A nanobody against a ThiS family protein, step by step

The surface covered by the nanobody centered on a helix of a ThiS family protein from Candidatus Methanoperedenaceae, and took in a short strand and neighboring loops. It was rich in acidic side chains, with small and nonpolar residues between them. All structures described here were computed, and every verdict on binding came from a prediction about the interface, with nothing measured.

Target sequence: MKVKINYDYSQQALLGKEDEVEVAENTTLGELLAQIDARIIEIGEKKNIDVSGLYMLRNEELGCIVAINKKPPENLLKYKLQNGDEIDIVFGFCGG

Starting nanobody sequence: QVQLVESGGGSVQAGGSLRLSCAASGQSLRFATFGWFRQAPGKEREGVAALRVSDDTTYYADSVKGRFTVSLDNAKNTVYLQMNSLKPEDTALYYCAANYVIYGDYLSVSNYKYWGQGTQVTVSA

Residues are numbered sequentially along each chain, without an antibody numbering scheme. In the starting model, the binder's first antigen-binding loop, CDR1, placed Arg30 against target Glu60 and Glu61, and Phe31 between the helix and nearby leucines. In CDR2, Arg52 and Ser54 both met target Glu31. In CDR3, Tyr100 lay on the helix, Ile102 and Tyr103 ran beside the strand, and Lys113 paired with target Glu42. Each step altered the best design so far, the current lead, and was compared with it.

The first step changed binder Tyr100 to Val, which was strongly disfavored by the calculation. The tyrosine had rested on Ala34, Gln35 and Ala38 of the target helix, whereas the variant could not be placed with confidence. Alanines leave a helix face open to a broad ring, and valine was probably too short to cover it.

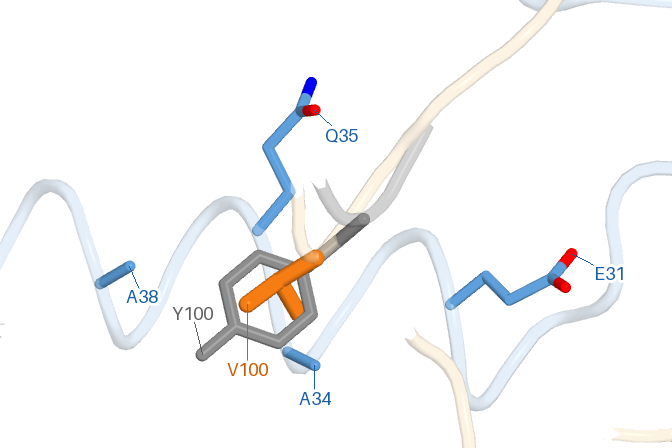
Tyr100 to Val overlaid on the lead's pose near target Ala34, Gln35 and Ala38, with the old side chain gray, the new one orange and target residues blue. Here and below, any dashes link polar atoms that lie close in one sampled model; the text goes by what most predictions agree on, which may be fewer bonds.

Ser54 to Thr, in CDR2, came out ahead in the prediction. Threonine kept the hydrogen bond to target Glu31 while adding a methyl group. Elsewhere, binder Gln27 reached target Ile41 and binder Phe31 reached Glu60, although Ile102 lost its backbone hydrogen bond to target Ala24. The benefit may have come from this resettling, since the local contact was unchanged. The Thr54 design became the current lead.

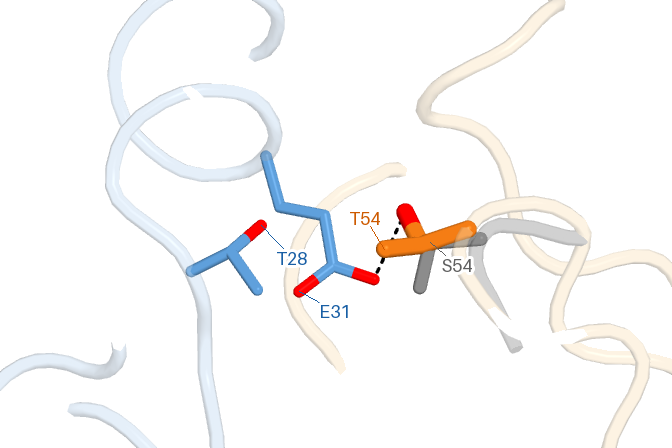
Ser54 to Thr beside target Thr28 and Glu31.

With Ser28 to Tyr in CDR1, the modelled interaction got much weaker. Serine had only grazed target Ala34, Leu57 and Glu60; tyrosine lay against Ala34, Asp37 and Leu57 and hydrogen-bonded to Asp37. Binder Arg30 gained a salt bridge to Glu60, while Leu29 lost its backbone hydrogen bond to that residue. These mostly added contacts did not explain the result, and Ser28 stayed.

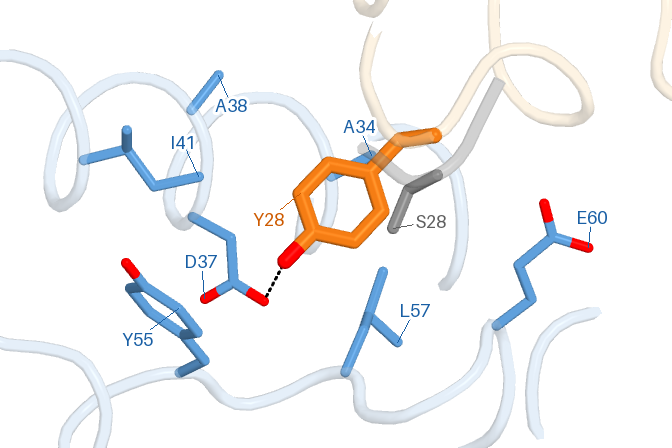
Ser28 to Tyr among target Ala34, Asp37, Leu57 and Glu60.

Next, Arg52 to Met ranked far lower and gave no reliable model of the complex. This CDR2 arginine had formed a salt bridge with target Glu31 and a hydrogen bond to the backbone of Asn26. Methionine is long and flexible too, but has neither the charge nor the hydrogen bond donors, which likely accounted for the loss.

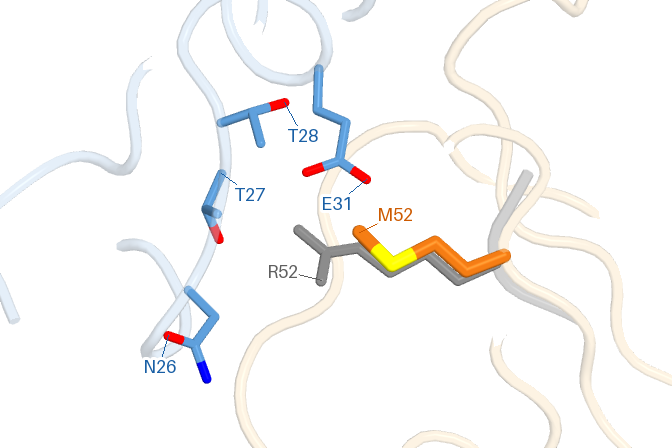
Arg52 to Met overlaid on the lead's pose near target Asn26 and Glu31.

Tyr100 to Gly together with Val101 to Phe scored far below the current lead, and the binding position became uncertain. Glycine removed the ring covering the helix. Val101 had nestled against target Thr27, Glu31 and Gln35, with its backbone hydrogen-bonded to Gln35, so phenylalanine may have crowded that space. The two effects could not be separated.

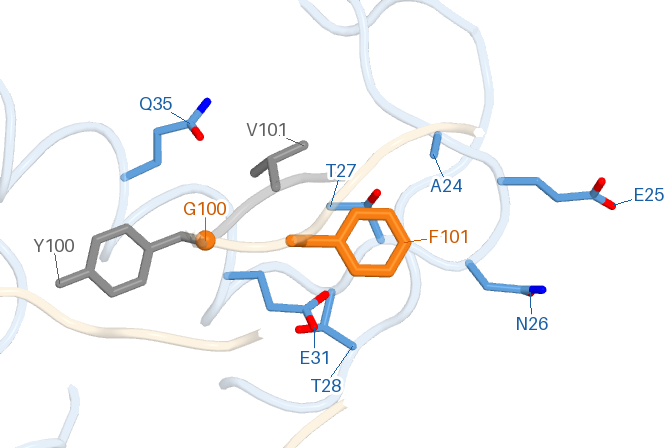
Tyr100 to Gly and Val101 to Phe overlaid on the lead's pose near target Thr27, Glu31 and Gln35.

The pair Leu29 to Tyr and Tyr103 to Arg also fell far behind in the prediction, with no dependable placement. Leu29 had bonded to target Glu60 through its backbone, and Tyr103 had lain along Glu22, Val23 and Ala24. Arginine might seem suited to a neighboring glutamate, but any such benefit was not evident, and neither substitution could be blamed individually.

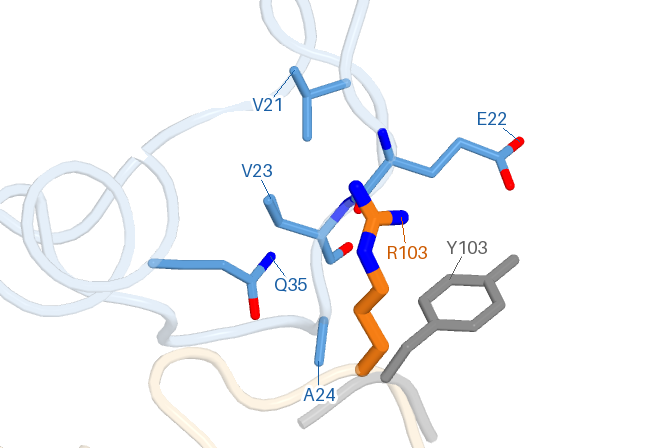
Tyr103 to Arg overlaid on the lead's pose beside target Glu22, Val23 and Ala24.

Arg52 to Ser was heavily disfavored by the calculation, which settled on no convincing complex. Serine can donate a hydrogen bond, but it is uncharged and was probably far too short to reach target Asn26 and Glu31 as arginine had. Polarity alone did not appear to be enough here.

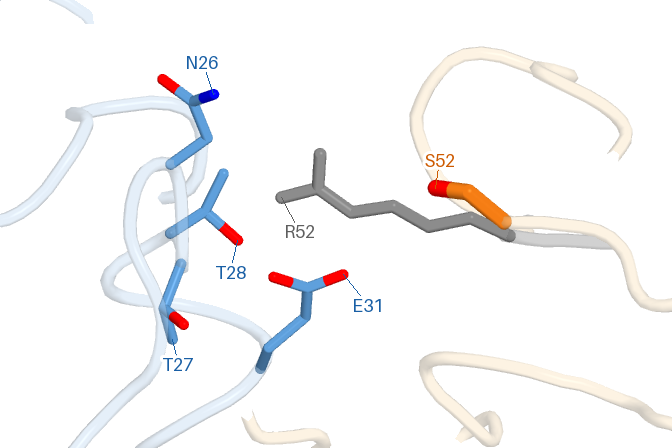
Arg52 to Ser overlaid on the lead's pose near target Asn26 and Glu31.

When Thr54 to Val was combined with Tyr103 to Ser, the modelled interaction got stronger. Valine, similar in shape to threonine but without a hydroxyl, gave up the hydrogen bond to target Glu31 and only brushed Thr28 and Glu31. Serine barely reached the stretch from Glu22 to Ala24 that tyrosine had covered, and binder Phe31 drew away from Glu60. Lost contacts offered no explanation for the gain, but they showed that the hydroxyl and the ring could be spared together. Both substitutions were carried forward.

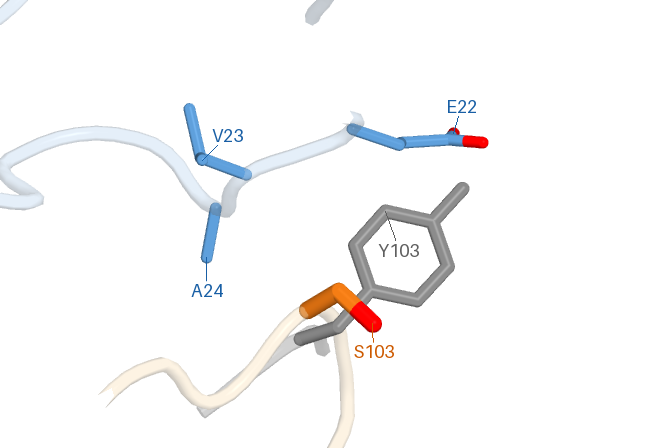
Tyr103 to Ser beside target Glu22, Val23 and Ala24.

Phe31 to Asp ranked far lower, leaving the nanobody without a well-defined position. This CDR1 ring had sat against target Gly30, Glu31, Ala34, Leu57 and Leu77. Aspartate would put a small, charged group on a largely nonpolar patch bordered by glutamates, so lost packing and repulsion were both plausible causes.

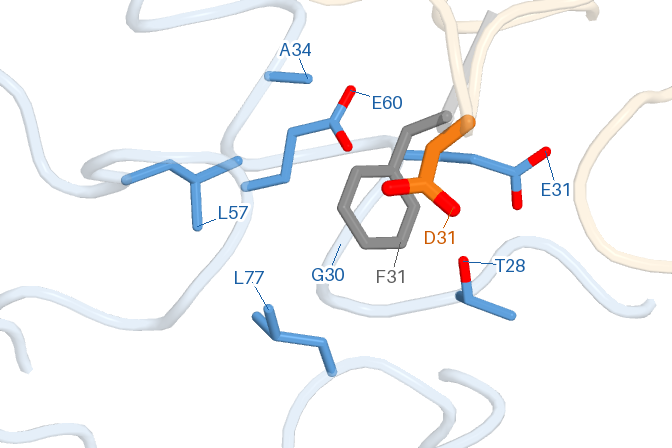
Phe31 to Asp overlaid on the lead's pose among target Gly30, Glu31, Ala34, Leu57 and Leu77.

Arg52 to His with Tyr100 to Lys came out far behind in the prediction, and no trustworthy complex emerged. Histidine, shorter and usually neutral, was unlikely to reproduce the arginine's links to target Asn26 and Glu31. Lysine offered positive charge but no flat ring to lay on Ala34, Gln35 and Ala38. Either change could have been responsible.

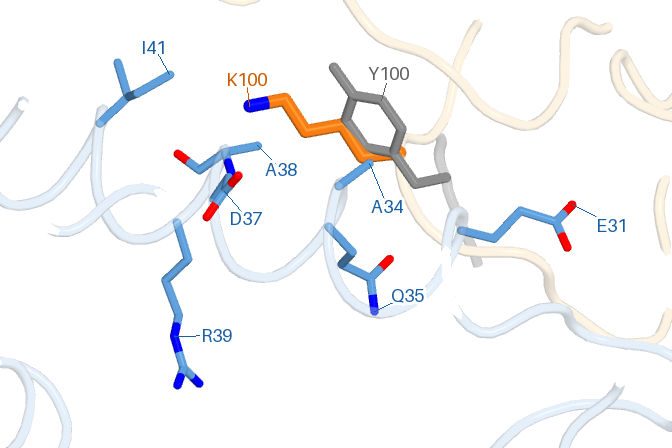
Tyr100 to Lys overlaid on the lead's pose near target Ala34, Gln35, Asp37 and Ala38.

Leu29 to Gly scored far below the current lead and could not be positioned reliably. The leucine's link to target Glu60 had been a backbone hydrogen bond, which glycine could in principle retain. The side chain may therefore have mattered indirectly, by holding CDR1 in a shape that flexible glycine could not maintain.

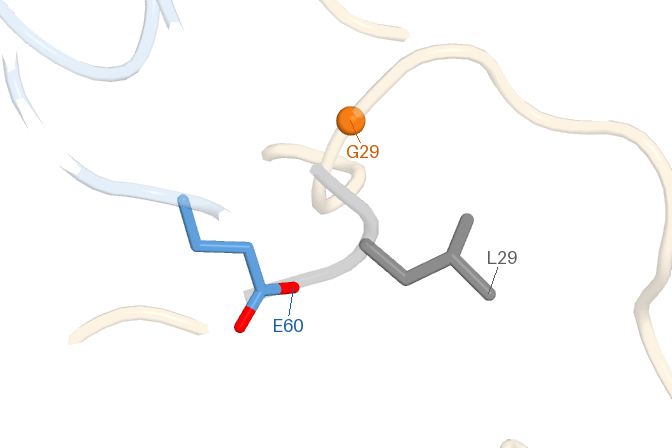
Leu29 to Gly overlaid on the lead's pose near target Glu60.

Phe31 to Tyr left the modelled interaction about level. The ring kept its contacts with target Gly30, Glu31, Ala34, Leu57 and Leu77, and tyrosine also touched Glu60 and hydrogen-bonded to its backbone. Binder Arg30 meanwhile lost its own bond to that backbone, so one polar contact may simply have replaced another. The current lead kept Phe31.

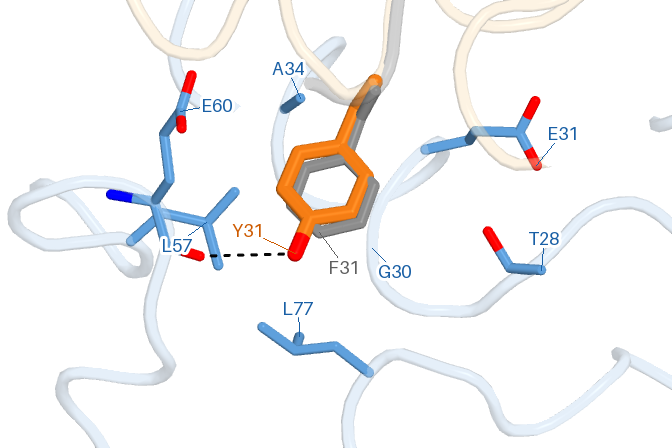
Phe31 to Tyr among target Gly30, Ala34, Leu57, Glu60 and Leu77.

Ser28 to Tyr, this time with Arg52 to Leu, was strongly disfavored by the calculation. Tyrosine again reached target Ala34 and Leu57 and hydrogen-bonded to Asp37, while leucine made no consistent contact in place of the arginine's bonds to Asn26 and Glu31. Binder Leu29 and Arg30 also lost backbone hydrogen bonds to Glu60. Both positions had given poor results before, so this step alone could not assign the cause.

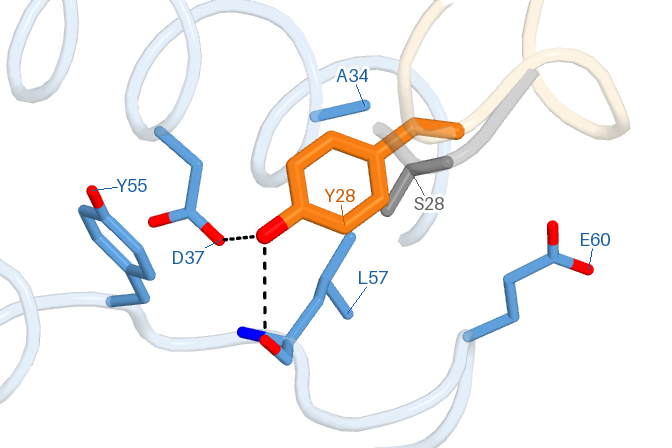
Ser28 to Tyr near target Ala34, Asp37, Tyr55 and Leu57.

Ser28 to Tyr by itself, on the design carrying Val54 and Ser103, ranked higher and became the current lead. Where serine had scarcely touched the target, the ring spanned Ala34, Asp37 and Leu57 and hydrogen-bonded to Asp37. Binder Leu29 and Arg30 lost their backbone bonds to Glu60, but Arg30 gained a salt bridge there, Gln1 reached target Glu42, and Ile102 regained its bond to Ala24.

This result pointed to Leu52 as the liability in the preceding step. It also showed that an outcome could depend on the rest of the binder: the same tyrosine had made the same contacts alongside Thr54 and Tyr103, yet fared badly. Why the background mattered so much was unclear.

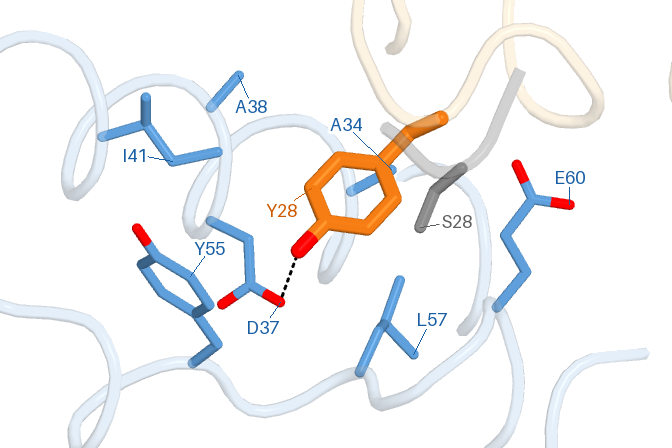
Ser28 to Tyr among target Ala34, Asp37, Leu57 and Glu60.

Tyr100 to Arg and Tyr106 to Asn, both in CDR3, together fell far behind in the prediction and yielded no credible placement. Tyr106 had only skimmed target Ala24 and Glu25, whereas Tyr100 had covered Ala34, Gln35 and Ala38. Losing the latter ring was the likelier cause, in keeping with the valine result, though a structural role for Tyr106 could not be excluded.

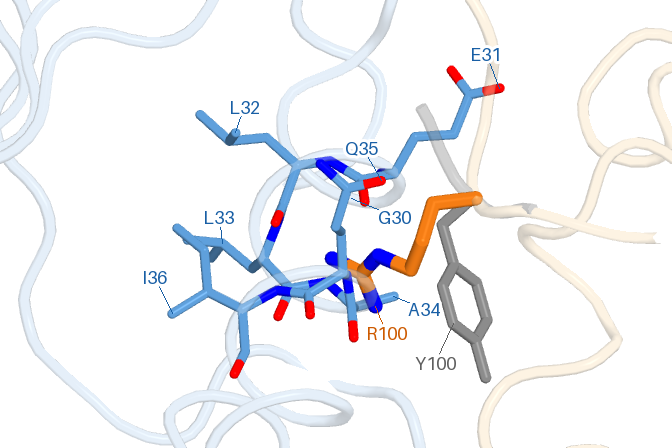
Tyr100 to Arg overlaid on the lead's pose near target Glu31, Ala34 and Gln35.

After Tyr28 to Ala and Asn99 to Asp, the modelled interaction got much weaker. Alanine lost the hydrogen bond to target Asp37 and made only glancing contact with Ala34, Leu57 and Glu60. The backbone bonds from binder Leu29 and Arg30 to Glu60 returned, while Arg30's salt bridge to it disappeared. At position 99 in CDR3, aspartate brushed target Gln35 much as asparagine had.

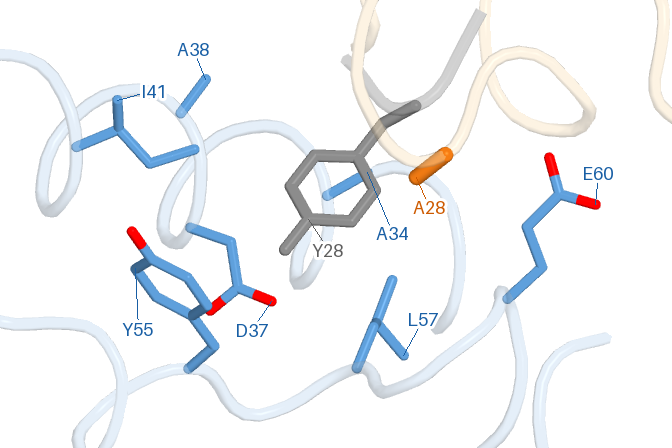
Tyr28 to Ala near target Ala34, Asp37, Leu57 and Glu60.

Asn99 to Asp alone scored below the current lead, though less severely than the pair, suggesting that removing Tyr28 had added to that loss. The faint contact with target Gln35 vanished. Binder Tyr28 and Ile102 gained contacts, but Gln1 and Gln27 left target Glu42 and Ile41, and Arg30 lost its salt bridge to Glu60. An added negative charge may have been unwelcome near so acidic a surface.

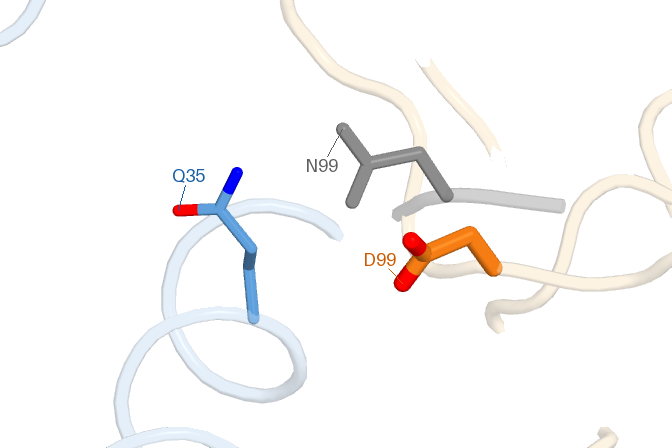
Asn99 to Asp beside target Gln35.

Arg52 to Leu with Tyr114 to Phe ranked far lower. Leucine still touched target Asn26 but could neither hydrogen-bond to it nor pair with Glu31. Phenylalanine lacked the hydroxyl through which Tyr114, in CDR3, had bonded to target Glu42. New polar contacts from binder Asp55, Tyr59 and Tyr106 did not compensate. Given the earlier results at position 52, losing arginine may have been sufficient, leaving the cost of Phe114 unknown.

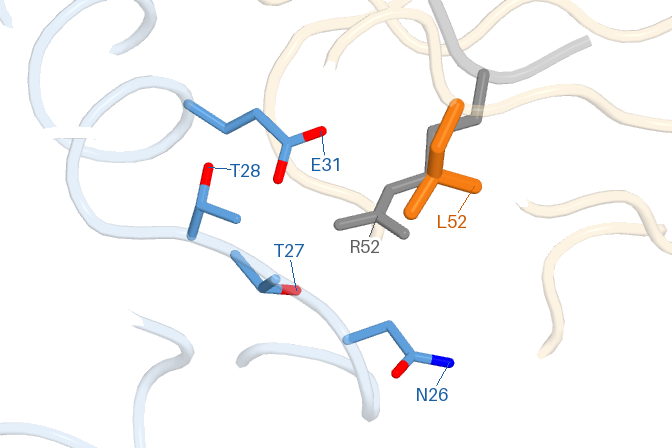
Arg52 to Leu near target Asn26, Thr28 and Glu31.

The best design overall carried Tyr28, Val54 and Ser103 in place of the original Ser28, Ser54 and Tyr103. It came out far ahead of the starting nanobody in the prediction, with a confidently modelled interface.

Final nanobody sequence: QVQLVESGGGSVQAGGSLRLSCAASGQYLRFATFGWFRQAPGKEREGVAALRVVDDTTYYADSVKGRFTVSLDNAKNTVYLQMNSLKPEDTALYYCAANYVISGDYLSVSNYKYWGQGTQVTVSA

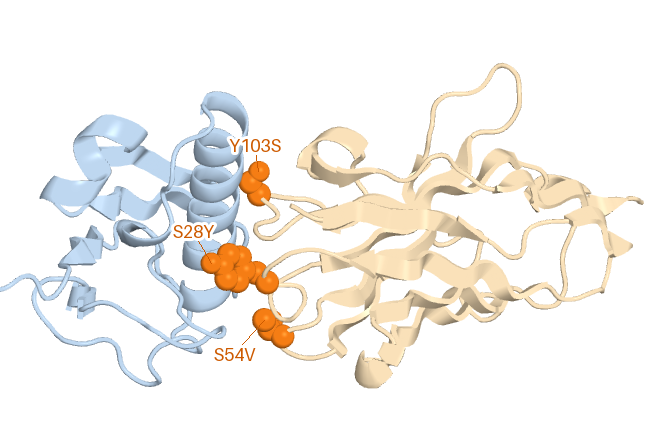
The final complex, with the target pale blue, the binder pale orange and side chains that differ from the start as orange spheres.

For this target, the predictions favored aromatic rings over the open helix face, flanked by partners for its acidic residues. Binder position 100 was best served by tyrosine on target Ala34, Gln35 and Ala38, and position 31 by phenylalanine or tyrosine near Gly30 and Leu57. Position 52 called for arginine, reaching both Glu31 and the Asn26 backbone. Tyrosine at 28, bonded to Asp37, was favored in the presence of Val54 and Ser103, two positions that needed neither a hydrogen bond nor a large ring. Binder Arg30, Val101, Lys113 and Tyr114 also made contacts in the model, although none was tested alone.

The calculations argued against replacing Arg52 with a neutral residue, giving up the ring at 100, putting glycine at 29, or introducing aspartate at 31 or 99. They favored a binder that kept its rings on the nonpolar patches and its positive charges beside the glutamates, with the loops presenting them left well supported.